Engineer: A phenylalanine on one helix of the target, FlgN from an unclassified Anaerotruncus, sits amid several side chains of our nanobody binder.

The target sequence is: MTEAENRFAQLIFKYEAFIDELAGQEETKYRSLISYDAGKVNHVISSQQAALMRLEQLDQKREAAAAEAGLSGLTLAQAAERIGGKEGERLKKSLKKIQEQISMIRFTNEKSIAFAKANLKALGSALPQEAPAAYTAPGARAAERASSSLFEKKI

The starting nanobody is: QVQLQESGGGLVQAGGSLRLSCAASGRDFRIIPMGWFRQAPGTEREFVAAIPNYSGRTYYADSVKGRFTISIDKAKNTVYLQMNSLKPEDTAVYYCAADVVTEDGYLRRYWGQGTQVTVSS

Here is the predicted structure of the unmutated complex.
């Protein structure tokens, strides 16, 4: 594995840790919604909005690292195959974990939307001045950003 | 390409039970989670239940928790929704969904055609 390939792999591992953090935030948001904890809901929303900006920065670094490693134009799966060996297998495991977590963020977010729709009046009382969509949109946007940049186009 | 085929819908009296099935087919794909959504006339599609293929953790909308059970047969790429204690408000078209990794590594969500569930009072 070249030095450039190693730098690319380390950015993917950073992506994995970040997506795992987002999945935890989405679960916390759901639990805070069902307990009507306005302070905690608002805190998670702010954290997820900040996470969207960090995803943009990671995407830029990943694109640059891919170009440096000669991996531009490949899917992430193809890049892992090209790298090969133990490090390629480690990278494949990381990609599988990221995919799993993105899907879980989506489903947890959809569960939160269903709760919010079914409990609109109670939530309006507990979280005044908040539109119901404001609770759920940042997590959905983060999941869509990560999915689009990593798995719906070439690197 | 992945195709999802639902079955098991129908007409049932309130308090009754139905079991929905959704089989995933196609070539060169890996399913991560599968789930169920429903849509009543004049409403948006809403989440019902989900099960990730890689863990035993299940997710339910609060309106169905305790009455519905989602399960998966990984060998057949088939998800089931056991619906007990059905109520008229459960009347909807039920859609299967799956998040799938394609051969090229793309992550995509696929939807079934829907199956009608009608609960009479």
């Amino acid at each position: 594995m070249t030095e450039a390939e190693n730098r690319f792999a380390q950015l993917i591992f950073k992506y994995e840790a970040f997506i795992d953090e987002l999945a935890g935030q989405e679960e916390t948001k759901y639990r805070s919604l069902i307990s009507y904890d306005a302070g905690k809901v608002n805190h998670v929303i702010s954290s997820q909005q900040a996470a969207l900006m960090r995803l943009e920065q990671l995407d830029q670094k990943r694109e640059a690292a891919a170009a440096e490693a000669g991996l531009s134009g490949l899917t992430l799966a193809q890049a892992a195959e090209r790298i090969g060996g133990k490090e390629g297998e480690r990278l494949k495991k990381s990609l599988k974990k990221i995919q799993e977590q993105i899907s879980m963020i989506r489903f947890t977010n959809e569960k939160s939307i269903a709760f919010a729709k079914a409990n609109l009046k109670a939530l309006g009382s507990a979280l005044p001045q908040e539109a119901p969509a404001a609770y759920t949109a940042p997590g959905a946007r983060a999941a869509e950003r990560a999915s689009s940049s990593l798995f719906e186009k070439k690197i | 390409q992945v195709q999802l085929q639902e079955s098991g819908g129908g007409l049932v009296q309130a308090g009754g039970s139905l079991r929905l099935s959704c089989a995933a087919s196609g070539r060169d794909f890996r399913i991560i989670p599968m789930g169920w959504f429903r849509q009543a006339p004049g409403t948006e599609r809403e989440f019902v239940a989900a099960i990730p293929n890689y863990s035993g953790r299940t997710y339910y909308a609060d309106s169905v928790k305790g009455r519905f059970t989602i399960s998966i047969d990984k060998a057949k790429n088939t998800v089931y929704l056991q619906m007990n204690s059905l109520k008229p408000e459960d009347t909807a078209v039920y859609y299967c969904a799956a998040d799938v990794v394609t051969e090229d590594g793309y992550l995509r969500r696929y939807w079934g055609q829907g199956t009608q569930v009608t609960v009479s009072s």

How should I read the comparisons?

Analyst: All structures and binding changes here are computed predictions, with no laboratory measurement behind them. That phenylalanine is the target's Phe107. Numbering is sequential along each chain, including the antibody. Each variant is built on the current lead and compared with it.

Engineer: Start with D99S. The binder's Asp99, in CDR3, hydrogen-bonds to the target's Ser103 and forms a salt bridge with its Arg106.

Analyst: That gives a large predicted loss, with no reliable pose. Serine is shorter and uncharged, so it probably cannot replace the carboxylate between those polar partners.

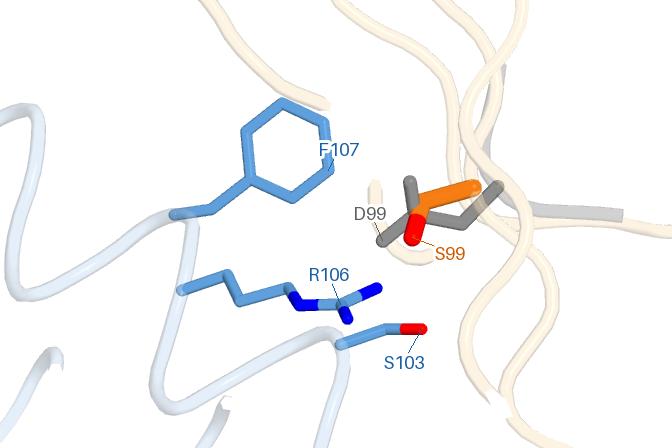
D99S overlaid on the earlier pose near target Ser103, Arg106 and Phe107, with the old side chain gray, the new one orange and target residues blue. Here and below, any dashes link polar atoms that lie close in one sampled model; the text counts only contacts that most of the models share.

Engineer: What about A50S+Y59L+D99F? In CDR2, Ala50 touches the target's Phe107 and Tyr59 its Met104 and Lys111. Asp99 is as before.

Analyst: The combination is expected to reduce affinity sharply, and its placement is uncertain. Losing the aspartate is a plausible cause, but the three changes cannot be separated.

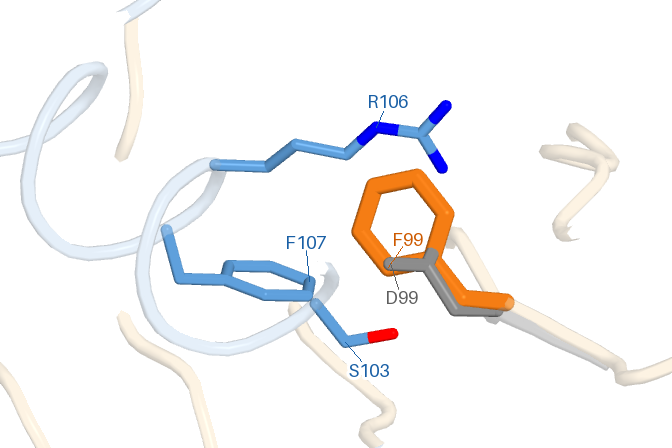
D99F overlaid on the earlier pose, with target Ser103, Arg106 and Phe107.

Engineer: And V101Y? Val101 in CDR3 rests against the target's Gln99.

Analyst: The predicted loss is large. There is no dependable pose to inspect, though a tyrosine ring may be too bulky for the space valine occupies.

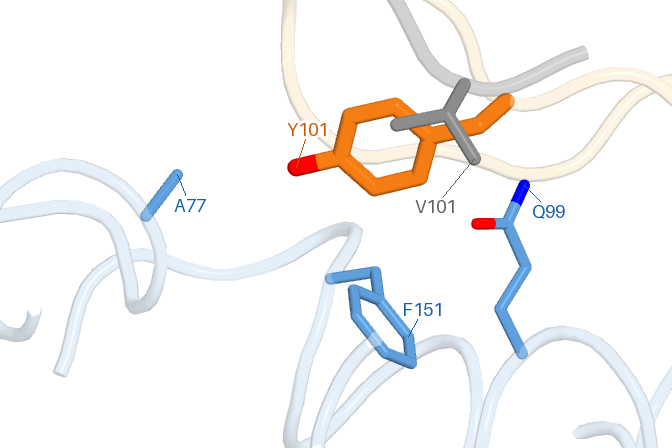
V101Y with target Ala77, Gln99 and Phe151.

Engineer: Take I32V+Y54S+L107I. Ile32 in CDR1 touches the target's Gln99 and Glu100. Tyr54 in CDR2 meets its Glu100 and Met104, hydrogen-bonding to the Glu100 backbone. Our Leu107 in CDR3 contacts its Ile102 and Phe151, pairing backbones with the latter.

Analyst: Affinity is expected to fall steeply, and no convincing complex emerges. Two side chains shrink and another changes its branching, which could loosen the fit in several places. The starting design remains the current lead.

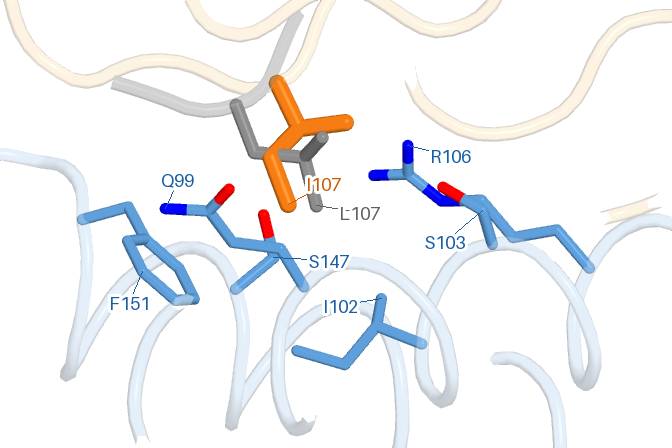
L107I with target Gln99, Ile102, Ser103, Arg106, Ser147 and Phe151.

Engineer: What does P33A do? Pro33 in CDR1 lies against the target's Ser103 and Phe107.

Analyst: It brings a predicted gain and becomes the current lead. Ala33 keeps the Phe107 contact and gives up Ser103, so added contact does not explain the result. Removing proline's ring may let the loop settle more comfortably.

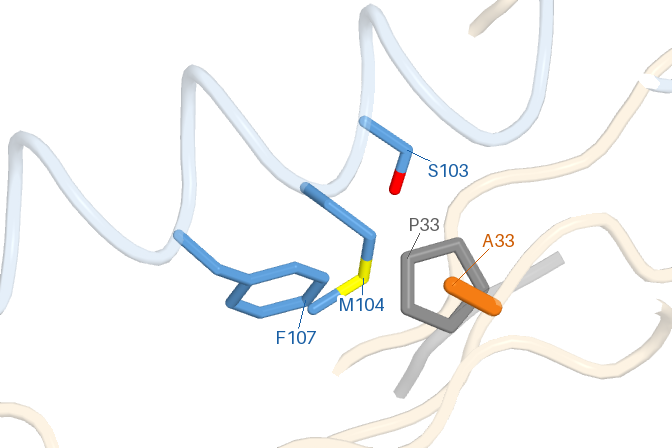
P33A with target Ser103, Met104 and Phe107.

Engineer: Then Y54W? In the current lead, Tyr54 touches just the target's Glu100.

Analyst: This is expected to enhance affinity, and it is carried forward with P33A. Trp54 reaches both Glu100 and Met104 on the target, while our Gly105 gains a backbone hydrogen bond to its Gln99. The broader indole ring probably covers the methionine and the nonpolar stem of the glutamate better.

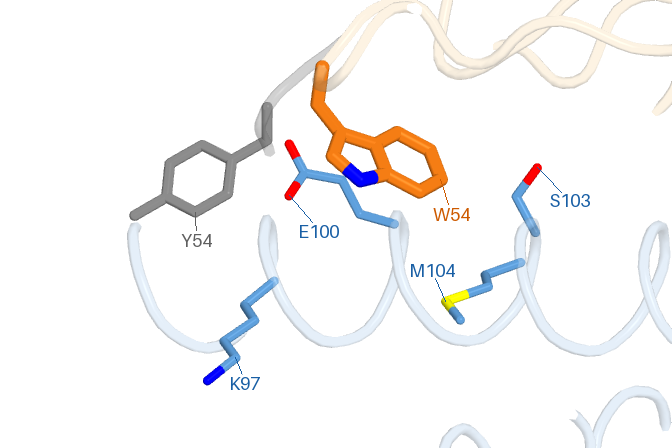
Y54W with target Lys97, Glu100, Ser103 and Met104.

Engineer: How about R109Q? Arg109 in CDR3 leans on the target's Phe107 and forms a salt bridge with its Glu110.

Analyst: A large predicted loss follows. Gln109 only grazes Phe107, and the salt bridge is gone. Our Gly105 also loses its hydrogen bond, and although our Asp99 regains a salt bridge to the target's Arg106, that does not compensate. Arginine seems to supply both reach across the ring and charge for the glutamate.

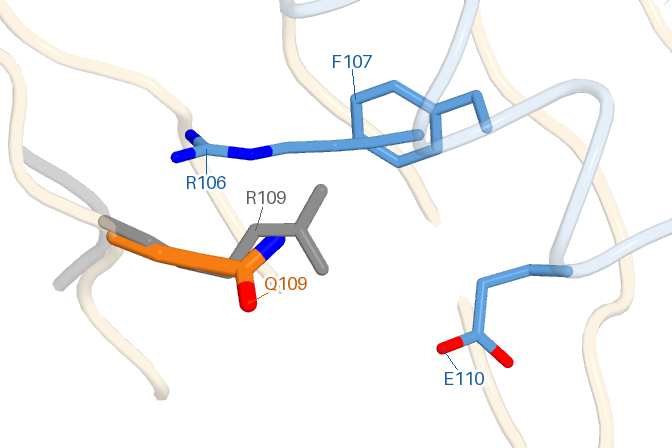
R109Q with target Arg106, Phe107 and Glu110.

Engineer: And D99P? Our Asp99 now hydrogen-bonds to the target's Ser103 and touches its Phe107.

Analyst: That is expected to reduce affinity greatly, leaving no trustworthy pose. Proline has no side-chain group to make the hydrogen bond, and it may also distort the base of CDR3.

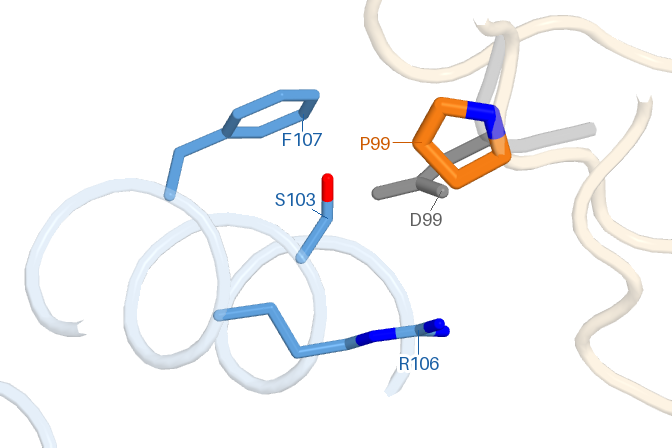
D99P overlaid on the earlier pose, with target Ser103, Arg106 and Phe107.

Engineer: Consider L107F. Our Leu107 still contacts the target's Ile102 and Phe151, with the backbone hydrogen bond to Phe151.

Analyst: Predicted affinity is essentially unchanged, so leucine stays. The new ring preserves those interactions and reaches the target's Gln99, but our Arg30 and Gly105 lose their hydrogen bonds to that glutamine. The additions and losses may roughly cancel.

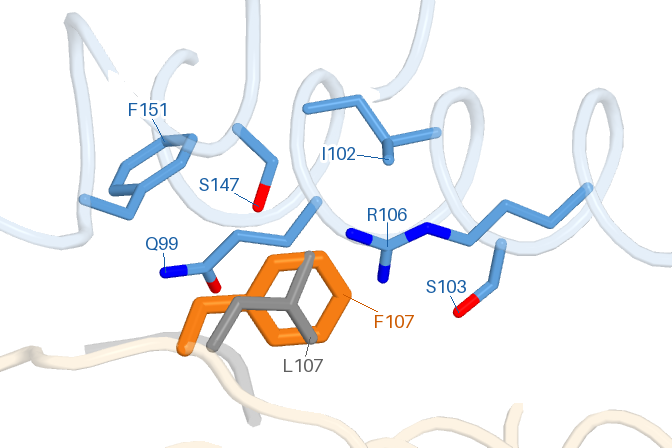
L107F with target Gln99, Ile102, Ser103, Arg106, Ser147 and Phe151.

Engineer: What happens with R109G, where the arginine meets the target's Phe107 and Glu110?

Analyst: The result is a large predicted loss. Gly109 scarcely reaches the target's Arg106, the pose shifts, and our Ala33 leaves its Phe107. Our framework Arg45 pairs with the target's Glu110 instead, without rescuing the variant. Together with the glutamine result, this suggests Arg109 helps hold the binder in position.

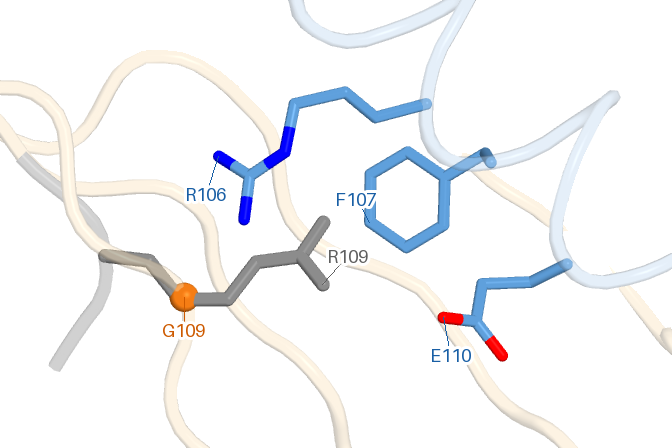
R109G with target Arg106, Phe107 and Glu110.

Engineer: What about D99F alone, replacing the aspartate beside the target's Ser103 and Phe107?

Analyst: Affinity is expected to drop sharply, with no credible binding arrangement. Serine, proline and phenylalanine all fare badly here, so the position appears to need aspartate's particular reach and polarity. The salt bridge is unlikely to be the whole reason, since the current lead lacks it.

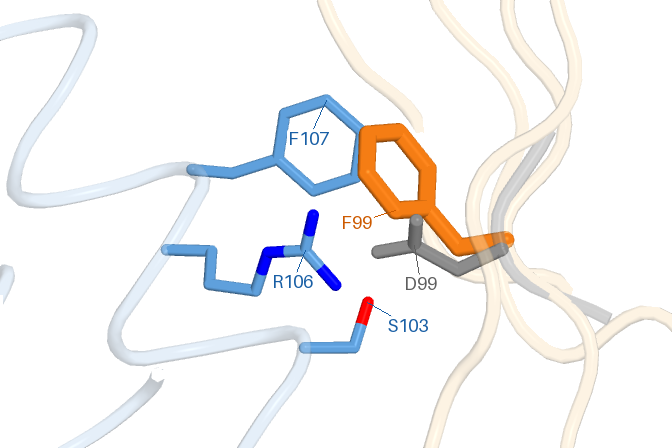
D99F alone overlaid on the earlier pose, with target Ser103, Arg106 and Phe107.

Engineer: Take A33L+G105V+L107F. Ala33 touches the target's Phe107, the Gly105 backbone bonds to its Gln99, and our Leu107 sits against its Ile102 and Phe151.

Analyst: Together they give a large predicted loss. Leu33 adds the target's Ser103, Val105 touches its Thr75 and Ala77, and our new phenylalanine reaches its Gln99. Yet the backbone hydrogen bonds at binder positions 105 and 107 disappear, and our Tyr106 loses the target's Thr75 and Phe151. L107F alone is neutral, so the other changes, or the combination, probably displace CDR3.

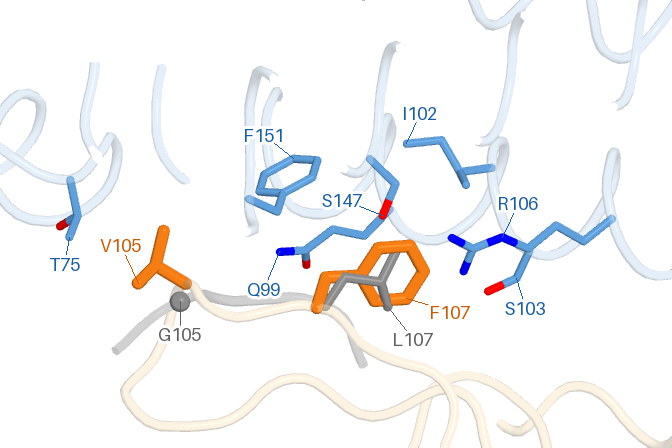
L107F and G105V with target Thr75, Gln99, Ile102, Ser103, Arg106, Ser147 and Phe151.

Engineer: And A50F+D104Y+Y106W? Ala50 touches the target's Phe107. In CDR3, Asp104 only brushes its Thr75 and Ala77, while Tyr106 meets its Thr75, Phe151, Glu152 and Lys153.

Analyst: This set is expected to enhance affinity, and all three changes join the current lead. Phe50 spans the target's Met104 and Phe107. Tyr104 rests on its Thr75 and makes a backbone hydrogen bond there, while Trp106 keeps Thr75 and Phe151 but leaves the charged pair. Better coverage of nonpolar surface is a reasonable explanation, though no single change can take the credit.

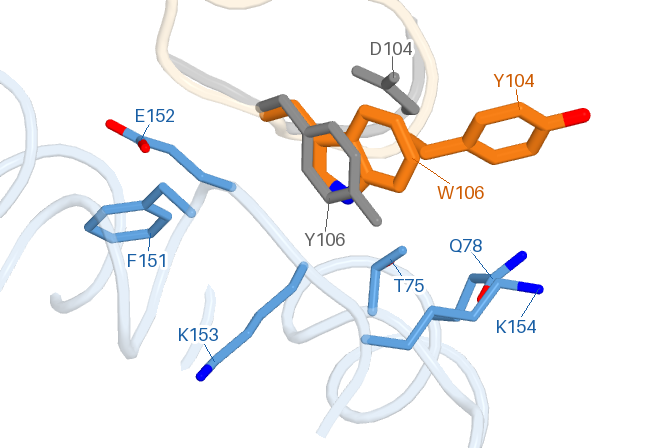
Y106W and D104Y with target Thr75, Gln78, Phe151, Glu152, Lys153 and Lys154.

Engineer: How does F50L+G105F+L107I fare? Phe50 covers the target's Met104 and Phe107, Gly105 bonds to its Gln99, and our Leu107 holds its Ile102 and Phe151.

Analyst: It suffers a large predicted loss. Leu50 keeps the same partners, and Phe105 retains the hydrogen bond while touching the target's Ala77. Ile107 touches its Ile102 and Ser103 but loses Phe151, backbone bond included. Our Tyr104 and Trp106 also lose their hold on its Thr75. Again, a variant that replaces Gly105 appears to unsettle CDR3, although the glycine is never changed alone.

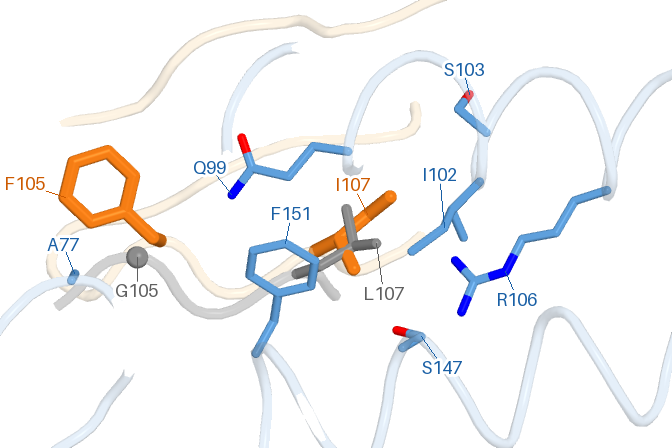
L107I and G105F with target Ala77, Gln99, Ile102, Ser103, Arg106, Ser147 and Phe151.

Engineer: What of Y104I? Our Tyr104 lies against the target's Thr75 and bonds to it through the backbone.

Analyst: There is no appreciable predicted change, and tyrosine is kept. Ile104 preserves the backbone hydrogen bond without the side-chain contact, suggesting that the ring itself contributes little.

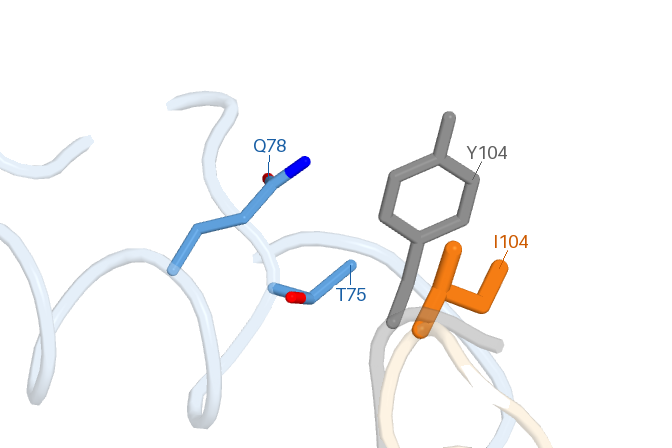
Y104I with target Thr75 and Gln78.

Engineer: And R30E? Arg30 in CDR1 hydrogen-bonds to the target's Gln99 but sits near its similarly charged Lys96.

Analyst: Expected affinity stays about level, so arginine remains. Glu30 forms a salt bridge with Lys96 and gives up the Gln99 bond. That may be an even trade, particularly if water weakens the charge interaction.

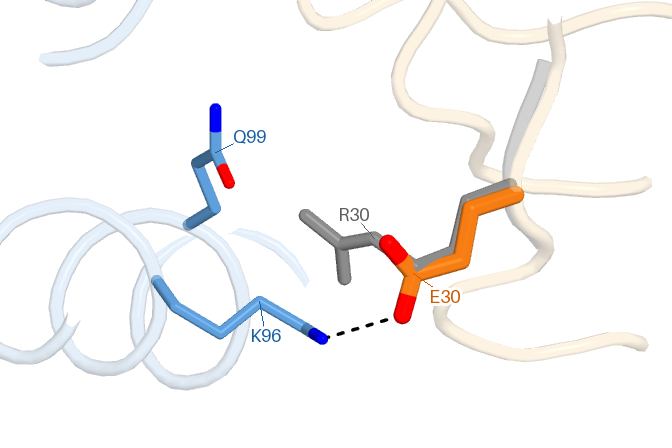
R30E with target Lys96 and Gln99.

Engineer: Which design comes out best overall?

Analyst: The one carrying P33A+A50F+Y54W+D104Y+Y106W. It shows a large predicted gain over the start, with a confidently modelled interface.

Its sequence is: QVQLQESGGGLVQAGGSLRLSCAASGRDFRIIAMGWFRQAPGTEREFVAFIPNWSGRTYYADSVKGRFTISIDKAKNTVYLQMNSLKPEDTAVYYCAADVVTEYGWLRRYWGQGTQVTVSS

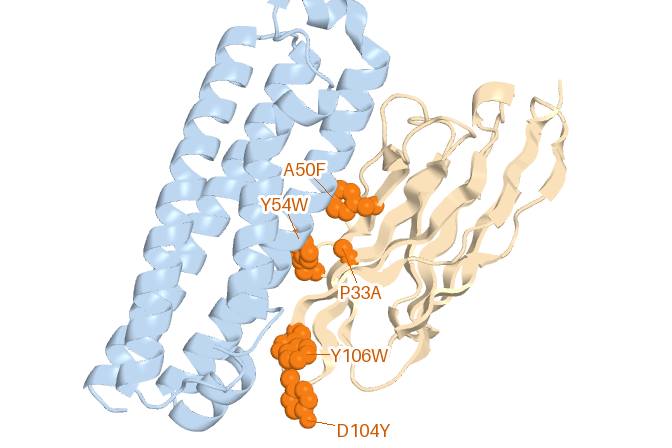
The whole final complex, with the target pale blue, the binder pale orange and side chains that differ from the start as orange spheres.

Engineer: So what does this target want from a binder?

Analyst: The predictions favor nonpolar cover for its Met104 and Phe107, with precise polar partners alongside. On the binder, that means a small Ala33, a broad Trp54 and, as part of a favorable set, Phe50, beside framework Phe37 and Phe47. They favor keeping Asp99 for the target's Ser103, and Arg109 for its Phe107 and Glu110.

In CDR3, they favor a compact Val101, leucine or phenylalanine at 107 bonded to the target's Phe151 backbone, and an aromatic at 106 against its Thr75 and Phe151. Binder positions 30 and 104 have some latitude. Avoid replacing Asp99 or Arg109 or putting tyrosine at 101, and be wary of combinations that enlarge Gly105 or put isoleucine at 107.